# Side-chain changes in a minibinder against RecU from Inquilinus limosus

A protein surface that mixes positive charges with exposed hydrocarbon poses a chemical problem: a binder must cover the nonpolar side chains while leaving the charged ones access to water or a suitable partner. The site considered here, on the Holliday junction resolvase RecU from Inquilinus limosus, is such a surface. It is largely helical, with arginine and lysine lying among leucine, isoleucine and alanine.

Target sequence: MFEDHFTLMGKAAHVHRITDTAEVRGLNKTGFTKEQPSDFIVTENGVMYYAEVKSSSNPTSFPLSQIERGQRSAMIKQTAAGGLYFLFIHCLTKNIWFKVPAGVVLNAPKASLPWSSLNEYQWSIACKT

Starting minibinder, 94 residues: GPEARRWLEEVLAKLQAAHAEHRRAAAGRGSDDDDQQDALYLYLIYRVRVGLEEVERDPSISVASVRREMRSGLRREGIRLRIEDVGAAEALLQ

Predicted structure:
Amino acid sequence: MFEDHFTLMGKAAHVHRITDTAEVRGLNKTGFTKEQPSDFIVTENGVMYYAEVKSSSNPTSFPLSQIERGQRSAMIKQTAAGGLYFLFIHCLTKNIWFKVPAGVVLNAPKASLPWSSLNEYQWSIACKT
Amino acid sequence: GPEARRWLEEVLAKLQAAHAEHRRAAAGRGSDDDDQQDALYLYLIYRVRVGLEEVERDPSISVASVRREMRSGLRREGIRLRIEDVGAAEALLQ
Repeated sequence: MFEDHFTLMGKAAHVHRITDTAEVRGLNKTGFTKEQPSDFIVTENGVMYYAEVKSSSNPTSFPLSQIERGQRSAMIKQTAAGGLYFLFIHCLTKNIWFKVPAGVVLNAPKASLPWSSLNEYQWSIACKT
Repeated sequence: GPEARRWLEEVLAKLQAAHAEHRRAAAGRGSDDDDQQDALYLYLIYRVRVGLEEVERDPSISVASVRREMRSGLRREGIRLRIEDVGAAEALLQ
């Protein structure tokens, strides 16, 4: 599990799951829920960032359509403010993880990110064995 | 080329003004649609700044190419942000 990676880091990391407003509050009778920027806020070795987790079984590329509009908005706003946002992508066919900075997503010229274009962002997930 | 740089600088000024006006008009509303429109202006400003760096590194980049890429990016990002009408921003990319 993504969160377990940071739990295994002990004091060096803290992961906070952002609670979905609709999940917590049935009191919003108008049906509007504020869109969340990401699933997580992570502090790792003193550096804080938003973290969103995605996976894909597409054999050649990650489709950018999997990114929700609130997540895209948060990537844009964080980048504009000089903050940090990472998209953590699990390539299911290769069993490889990538930690992708928001700028890579925002500068993508096409509707997808080829897995080969992400090689420099390869990330080693730790898990219990 | 220098025409591409000048066009990007002009567009940057227009986008910054439109963004400031949007924030003034949207103040206190807090709607998701206003937030997405704000993000669209910030995205375009970011892309203009990237374009200025690219033009500095590669003088062969034409103004037609840069304009086309900015307009294409606007349309795609508008869809991804689910903005119904990007026409005001599109007019700034003339």

All structures and binding changes described here are computed predictions, not measurements.

The starting binder meets the target mainly through its helices 2 and 3, which lie against the stretch from target Arg69 to Ala80 and reach target Leu64, Leu106 and Asn107. Each variant is made from the running best, initially the starting design, and compared with it. Mutations always refer to the binder.

## 1. Glu77Thr

Following Glu77Thr, predicted binding to the target is greatly reduced. Binder Glu77, in helix 3, forms a salt bridge with target Arg72 and rests against target Ile76. Threonine is shorter and uncharged, and the variant has no reliable binding orientation, plausibly because the ion pair is lost. The starting design remains the running best.

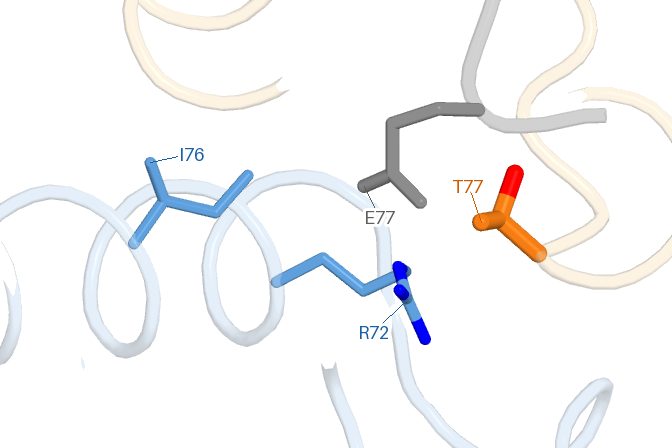
Glu77Thr overlaid on the earlier design's pose, with the old side chain in gray, the new one in orange, and target Arg72 and Ile76 in blue. These views use one predicted model apiece and draw its polar contacts as dashes; a bond that most other predictions lack is treated as absent in the text.

## 2. Ala39Tyr

When Ala39Tyr is put into the binder, computed affinity falls sharply. Binder Ala39, in helix 2, fits against target Ser73 and Ile76, whereas the tyrosine variant cannot be placed with confidence. A space that suits a methyl group probably cannot hold a phenol ring. Alanine is retained.

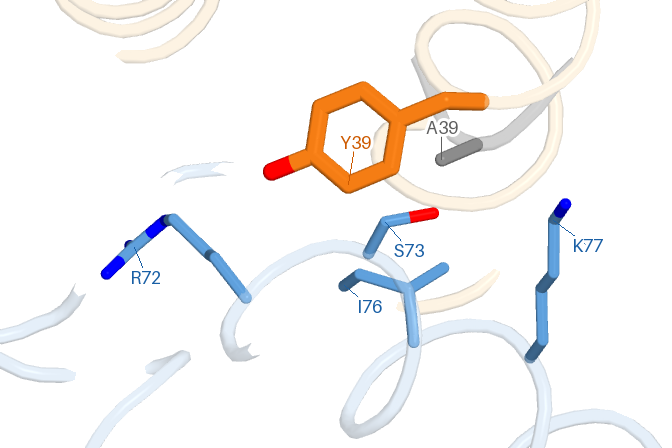
Ala39Tyr with target Arg72, Ser73, Ile76 and Lys77.

## 3. Asp38Ile

The binder bearing Asp38Ile is predicted to engage the target less tightly than the running best does. Binder Asp38, in helix 2, only grazes target Lys77, yet with isoleucine the arrangement of the complex becomes uncertain. Opposite charges attract without close packing, so the carboxylate may contribute from a distance. The mutation is dropped.

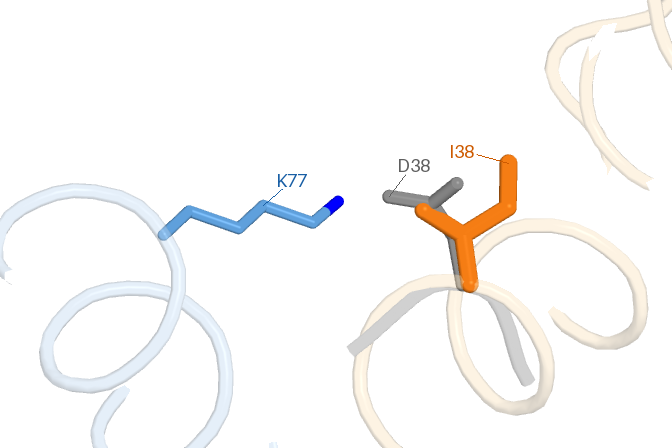
Asp38Ile overlaid on the earlier pose, with target Lys77.

## 4. Arg47Glu

The modelled interface for Arg47Glu is likely much worse than that of the running best. Binder Arg47, in helix 2, makes only marginal contact with target Leu106 and Asn107, and the charge-reversed variant has no dependable placement. Such slight contacts do not explain so large a loss. Arginine stays.

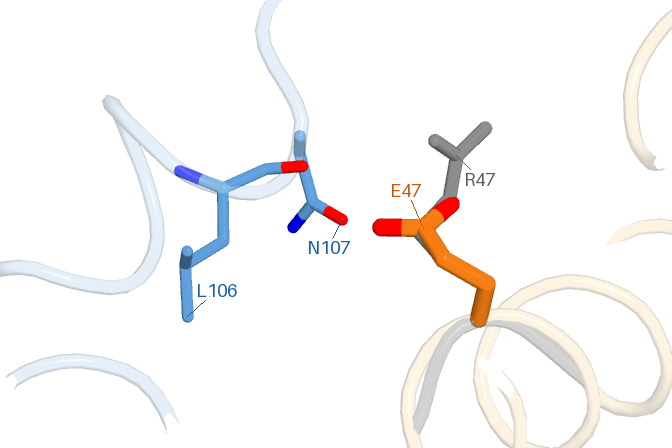
Arg47Glu overlaid on the earlier pose, with target Leu106 and Asn107.

## 5. Arg76Asn

Once Arg76Asn is in place, the binder is expected to bind about as before. Binder Arg76, in helix 3, brushes target Pro109, while asparagine makes no consistent contact. Elsewhere, binder Leu81 gains packing against target Arg72. The long cationic side chain appears dispensable in this background, but replacing it brings no clear gain, and the running best is unchanged.

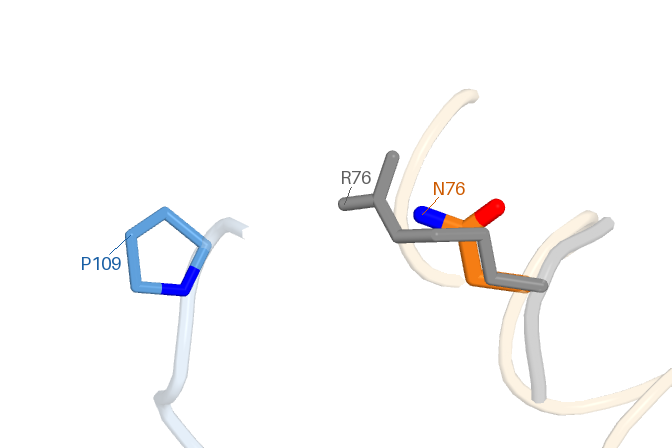
Arg76Asn with target Pro109.

## 6. Asp35Ser

Following Asp35Ser, modelled binding is greatly reduced. Binder Asp35, in helix 2, lies at the edge of contact with target Lys77, and the serine variant lacks a well-defined binding mode. As with binder Asp38, one turn away, negative charge near this lysine may matter more than the light contact suggests. Aspartate is kept.

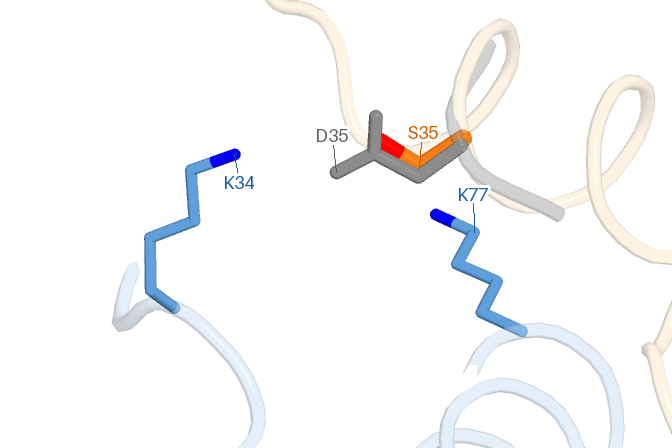
Asp35Ser overlaid on the earlier pose, with target Lys34 and Lys77.

## 7. Val48Ala

When Val48Ala is introduced, predicted affinity rises substantially. Neither valine nor alanine at this helix 2 position makes persistent contact with the target. However, neighbouring binder Arg47 gains a hydrogen bond to the backbone of target Leu106, and binder Leu81 now packs against target Arg72. Binder Arg82 also comes close to the like charge of target Arg69.

The benefit is presumably indirect: alanine is smaller and favors helices more than β-branched valine does, and it may let helix 2 settle better. This variant becomes the running best.

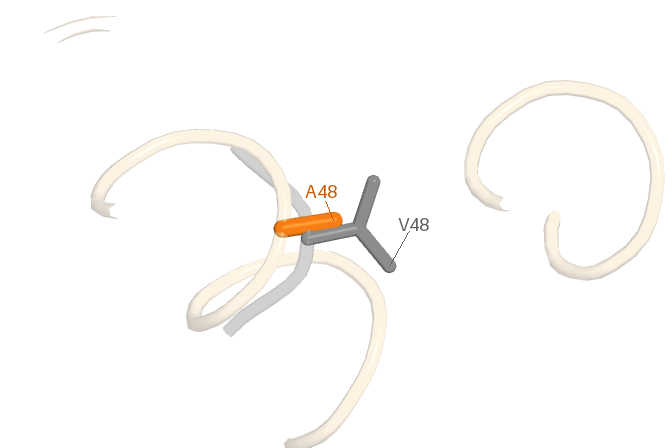
Val48Ala, with no target residue near enough to be drawn.

## 8. Arg76Thr

The binder bearing Arg76Thr is predicted to engage the target far less tightly than the running best does. In the running best, binder Arg76 now hydrogen-bonds to the backbone of target Ala108; with threonine, no reliable complex emerges. Asparagine is tolerated here in the starting design, so either the arginine matters more after Val48Ala or β-branched threonine suits helix 3 poorly. Arginine is retained.

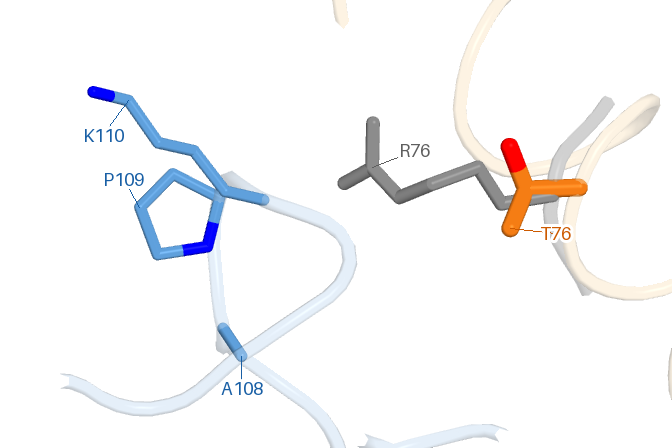
Arg76Thr with target Ala108, Pro109 and Lys110.

## 9. Glu77Lys

The computed interface for Glu77Lys is likely far poorer than that of the running best. Binder Glu77 lies against target Arg72 and Ile76 and pairs with the arginine's charge. Lysine would exchange that attraction for repulsion, which may be why the variant cannot be positioned reliably. The mutation is not carried forward.

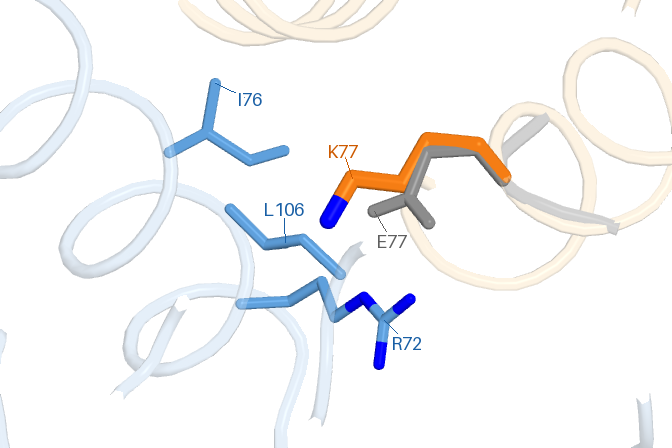
Glu77Lys overlaid on the earlier pose, with target Arg72, Ile76 and Leu106.

## 10. Glu77Ile/Arg80Met

Once Glu77Ile/Arg80Met is in place in helix 3, the binder is expected to bind much more loosely. Binder Ile77 still touches target Arg72 and Ile76 but cannot form the salt bridge. Binder Met80 keeps contact with target Arg72 and removes a like-charge pairing, while losing contact with target Ser65. The hydrogen bond from binder Arg47 to the target Leu106 backbone also disappears.

The two mutations cannot be separated, although the result fits the idea that packing at binder position 77 does not replace charge. Neither is kept.

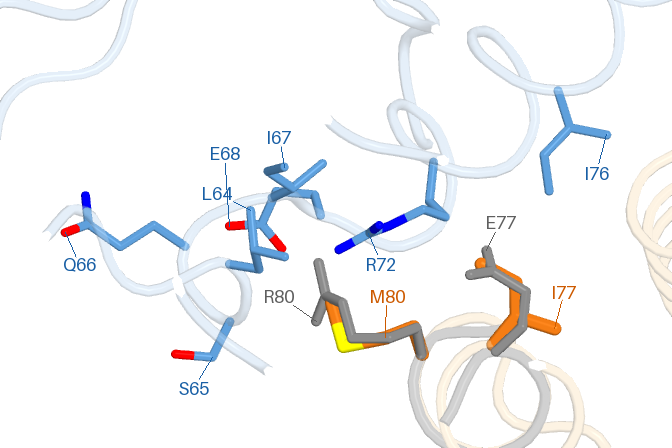
Glu77Ile/Arg80Met with target residues including Leu64, Ser65, Arg72 and Ile76.

## 11. Tyr43Phe/Glu69Arg

Following Tyr43Phe/Glu69Arg, predicted binding is enhanced. In helix 2, binder Tyr43 contacts target Ile76, whereas Phe43 reaches both target Ile76 and Leu106, an aliphatic pair that may suit a ring without a hydroxyl. Binder position 69, in helix 3, has no lasting target contact as either glutamate or arginine.

Elsewhere, binder Asp32 gains a salt bridge with target Arg69 while approaching the like charge of target Glu35. Binder Arg76 trades its hydrogen bond to target Ala108 for packing against target Lys110, and binder Leu81 loses contact with target Arg72. Neither mutation can be credited alone, and both enter the running best.

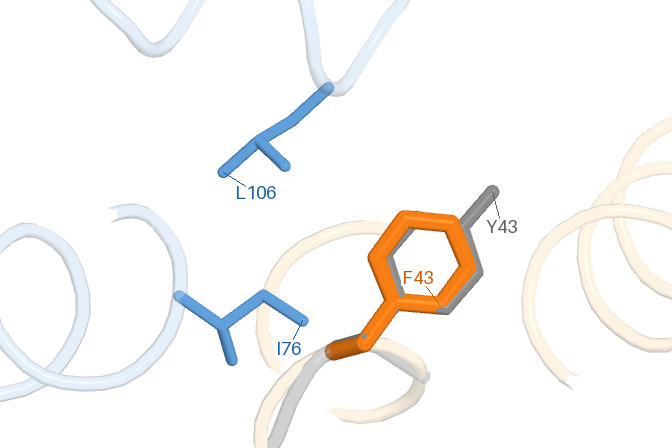
Tyr43Phe with target Ile76 and Leu106.

## 12. Glu77Tyr/Arg80Trp

When Glu77Tyr/Arg80Trp is put into the binder, modelled affinity falls steeply. Binder Tyr77 touches target Ile76 and Leu106 but gives up the salt bridge to target Arg72. Binder Trp80 keeps contact with that arginine and adds target Leu64 and Val105. Hydrogen bonds appear from binder Gln36 to target Ser73 and from binder Arg76 to the target Ala108 backbone, while binder Leu81 leaves target Ser73.

The added contacts apparently fail to offset the lost ion pair, the bulk of two large aromatics, or both. The running best stands.

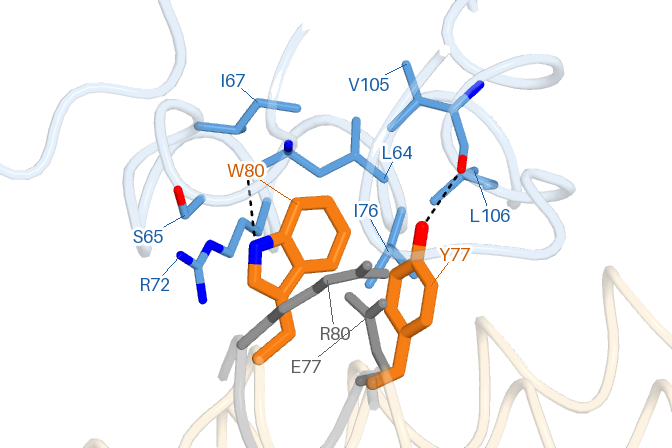
Glu77Tyr/Arg80Trp with target residues including Leu64, Arg72, Ile76, Val105 and Leu106.

## 13. Asp32Tyr/Phe43Pro

The binder bearing Asp32Tyr/Phe43Pro is computed to engage the target far less tightly than the running best does. Beforehand, binder Asp32 pairs with target Arg69 near target Glu35, and binder Phe43 covers target Ile76 and Leu106. Afterwards, the binding geometry is uncertain. Proline removes the ring and probably distorts helix 2, though loss of the aspartate in the same helix may also contribute. Both mutations are discarded.

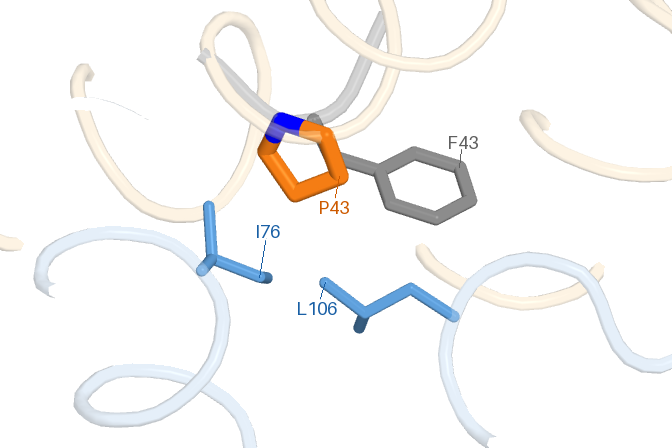
Phe43Pro overlaid on the earlier pose, with target Ile76 and Leu106.

## 14. Phe43Leu

The predicted interface for Phe43Leu is likely much worse than that of the running best. Leucine touches target Ile76 and Leu106, as phenylalanine does, but binder Tyr46 loses both its hydrogen bond and its packing with target Asn107. Hydrophobicity alone thus seems insufficient, and the larger, flat ring may help to position the next helical turn. Phenylalanine stays.

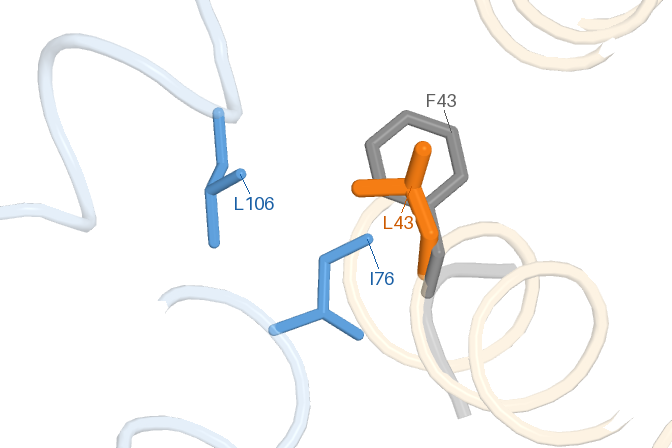
Phe43Leu with target Ile76 and Leu106.

## 15. Gln36Leu/Glu77Arg

Once Gln36Leu/Glu77Arg is introduced, the binder is predicted to bind far more loosely. Binder Gln36, in helix 2, lies against target Arg69 and hydrogen-bonds to it, a bond that leucine's side chain cannot make. Arginine in place of binder Glu77 would confront target Arg72 with a like charge. The variant has no trustworthy orientation, and either change could be responsible. Neither is carried forward.

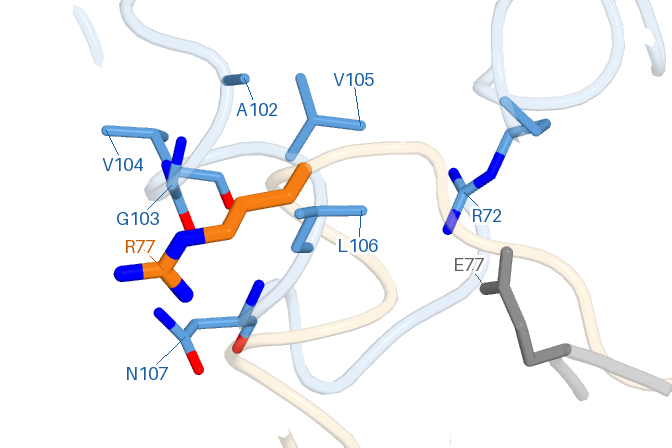
Glu77Arg overlaid on the earlier pose, with target Arg72 and Ala102 through Asn107.

## 16. Arg80Phe

Following Arg80Phe, computed binding is enhanced. Binder Arg80 lies against target Arg72, bringing two positive charges together. Phenylalanine keeps that contact without the repulsion and also reaches target Leu64. Binder Arg76 regains its hydrogen bond to the target Ala108 backbone and touches target Ala111, while binder Asp32 loses both its salt bridge with target Arg69 and its proximity to target Glu35.

Relief of repulsion and added nonpolar packing plausibly explain the gain. Unlike the methionine and tryptophan variants at this position, this one preserves binder Glu77. It becomes the running best.

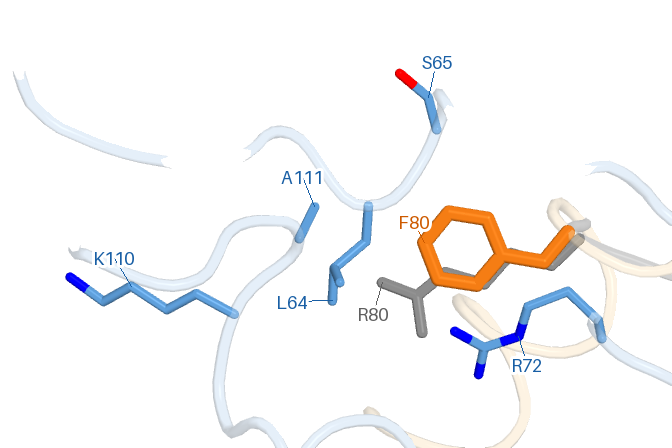
Arg80Phe with target Leu64, Ser65, Arg72, Lys110 and Ala111.

## 17. Leu42Val/Leu81Tyr

When Leu42Val/Leu81Tyr is put into the binder, expected affinity drops sharply. In helix 2, binder Leu42 contacts target Ala80, whereas the shorter valine meets target Ile76 instead. In helix 3, binder Leu81 nestles against target Arg72, Ser73 and Ile76, but tyrosine only skims the isoleucine.

Binder Glu77 and Phe80 lose their packing with target Ile76 and Leu64, respectively. A poorer overall fit appears to outweigh a new salt bridge between binder Asp38 and target Lys77 and the separation of the charges on binder Arg82 and target Arg69. The loss cannot be assigned to one mutation, and both leucines remain.

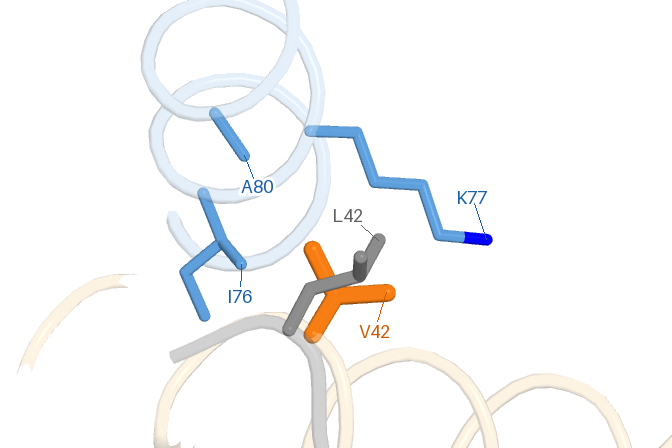
Leu42Val with target Ile76, Lys77 and Ala80.

## 18. Glu77Pro

The binder bearing Glu77Pro is predicted to engage the target much less tightly than the running best does. Proline replaces the side chain that pairs with target Arg72 and touches target Ile76, and no convincing complex results. Besides lacking the charge, it has no backbone NH and may disrupt helix 3. Glutamate is retained.

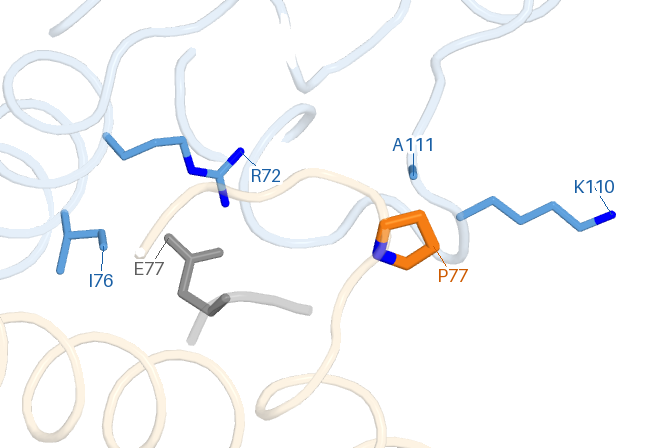
Glu77Pro overlaid on the earlier pose, with target Arg72, Ile76, Lys110 and Ala111.

## The final design and the target's preferences

The best design overall is Tyr43Phe/Val48Ala/Glu69Arg/Arg80Phe. It is predicted to bind far better than the starting design, and its interface is modelled with confidence.

Final sequence: GPEARRWLEEVLAKLQAAHAEHRRAAAGRGSDDDDQQDALYLFLIYRARVGLEEVERDPSISVASVRRRMRSGLRREGIFLRIEDVGAAEALLQ

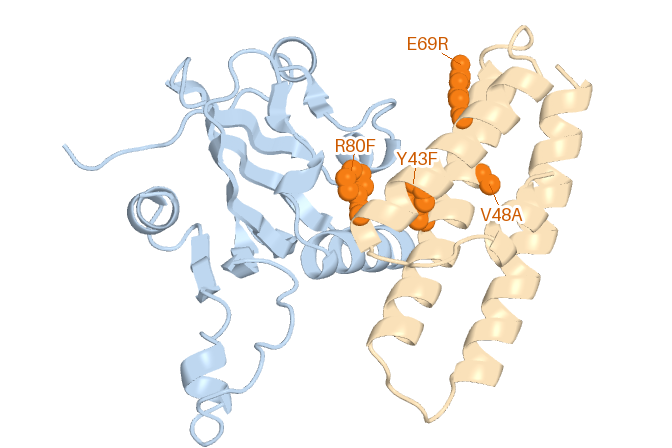
The whole final complex, with the target in pale blue, the binder in pale orange, and the side chains that differ from the start as orange spheres.

The predictions favor a binder that offers target Arg72 both a counter-charge and nonpolar neighbours. Binder Glu77 supplies the charge, and every variant replacing it fares far worse. Beside it, phenylalanine is preferred to arginine at binder position 80, where it spans target Leu64 and Arg72.

Around target Ile76 and Ala80, the favored binder has a small residue at position 39, an aromatic ring at 43, and leucines at 42 and 81, although the leucines are tested only together. Binder Tyr46, never itself varied, hydrogen-bonds to target Asn107. The target backbone receives further hydrogen bonds, at Leu106 from binder Arg47 and at Ala108 and Pro109 from binder Arg76. Outside the close contacts, the predictions favor aspartates at binder positions 35 and 38, near target Lys77, and alanine over valine at binder position 48.

In the binder, they disfavor removing the negative charge at 35, 38 or 77, reversing the charge at 47, and placing a bulky ring at 39, leucine at 43, threonine at 76 or proline within the contacting helices.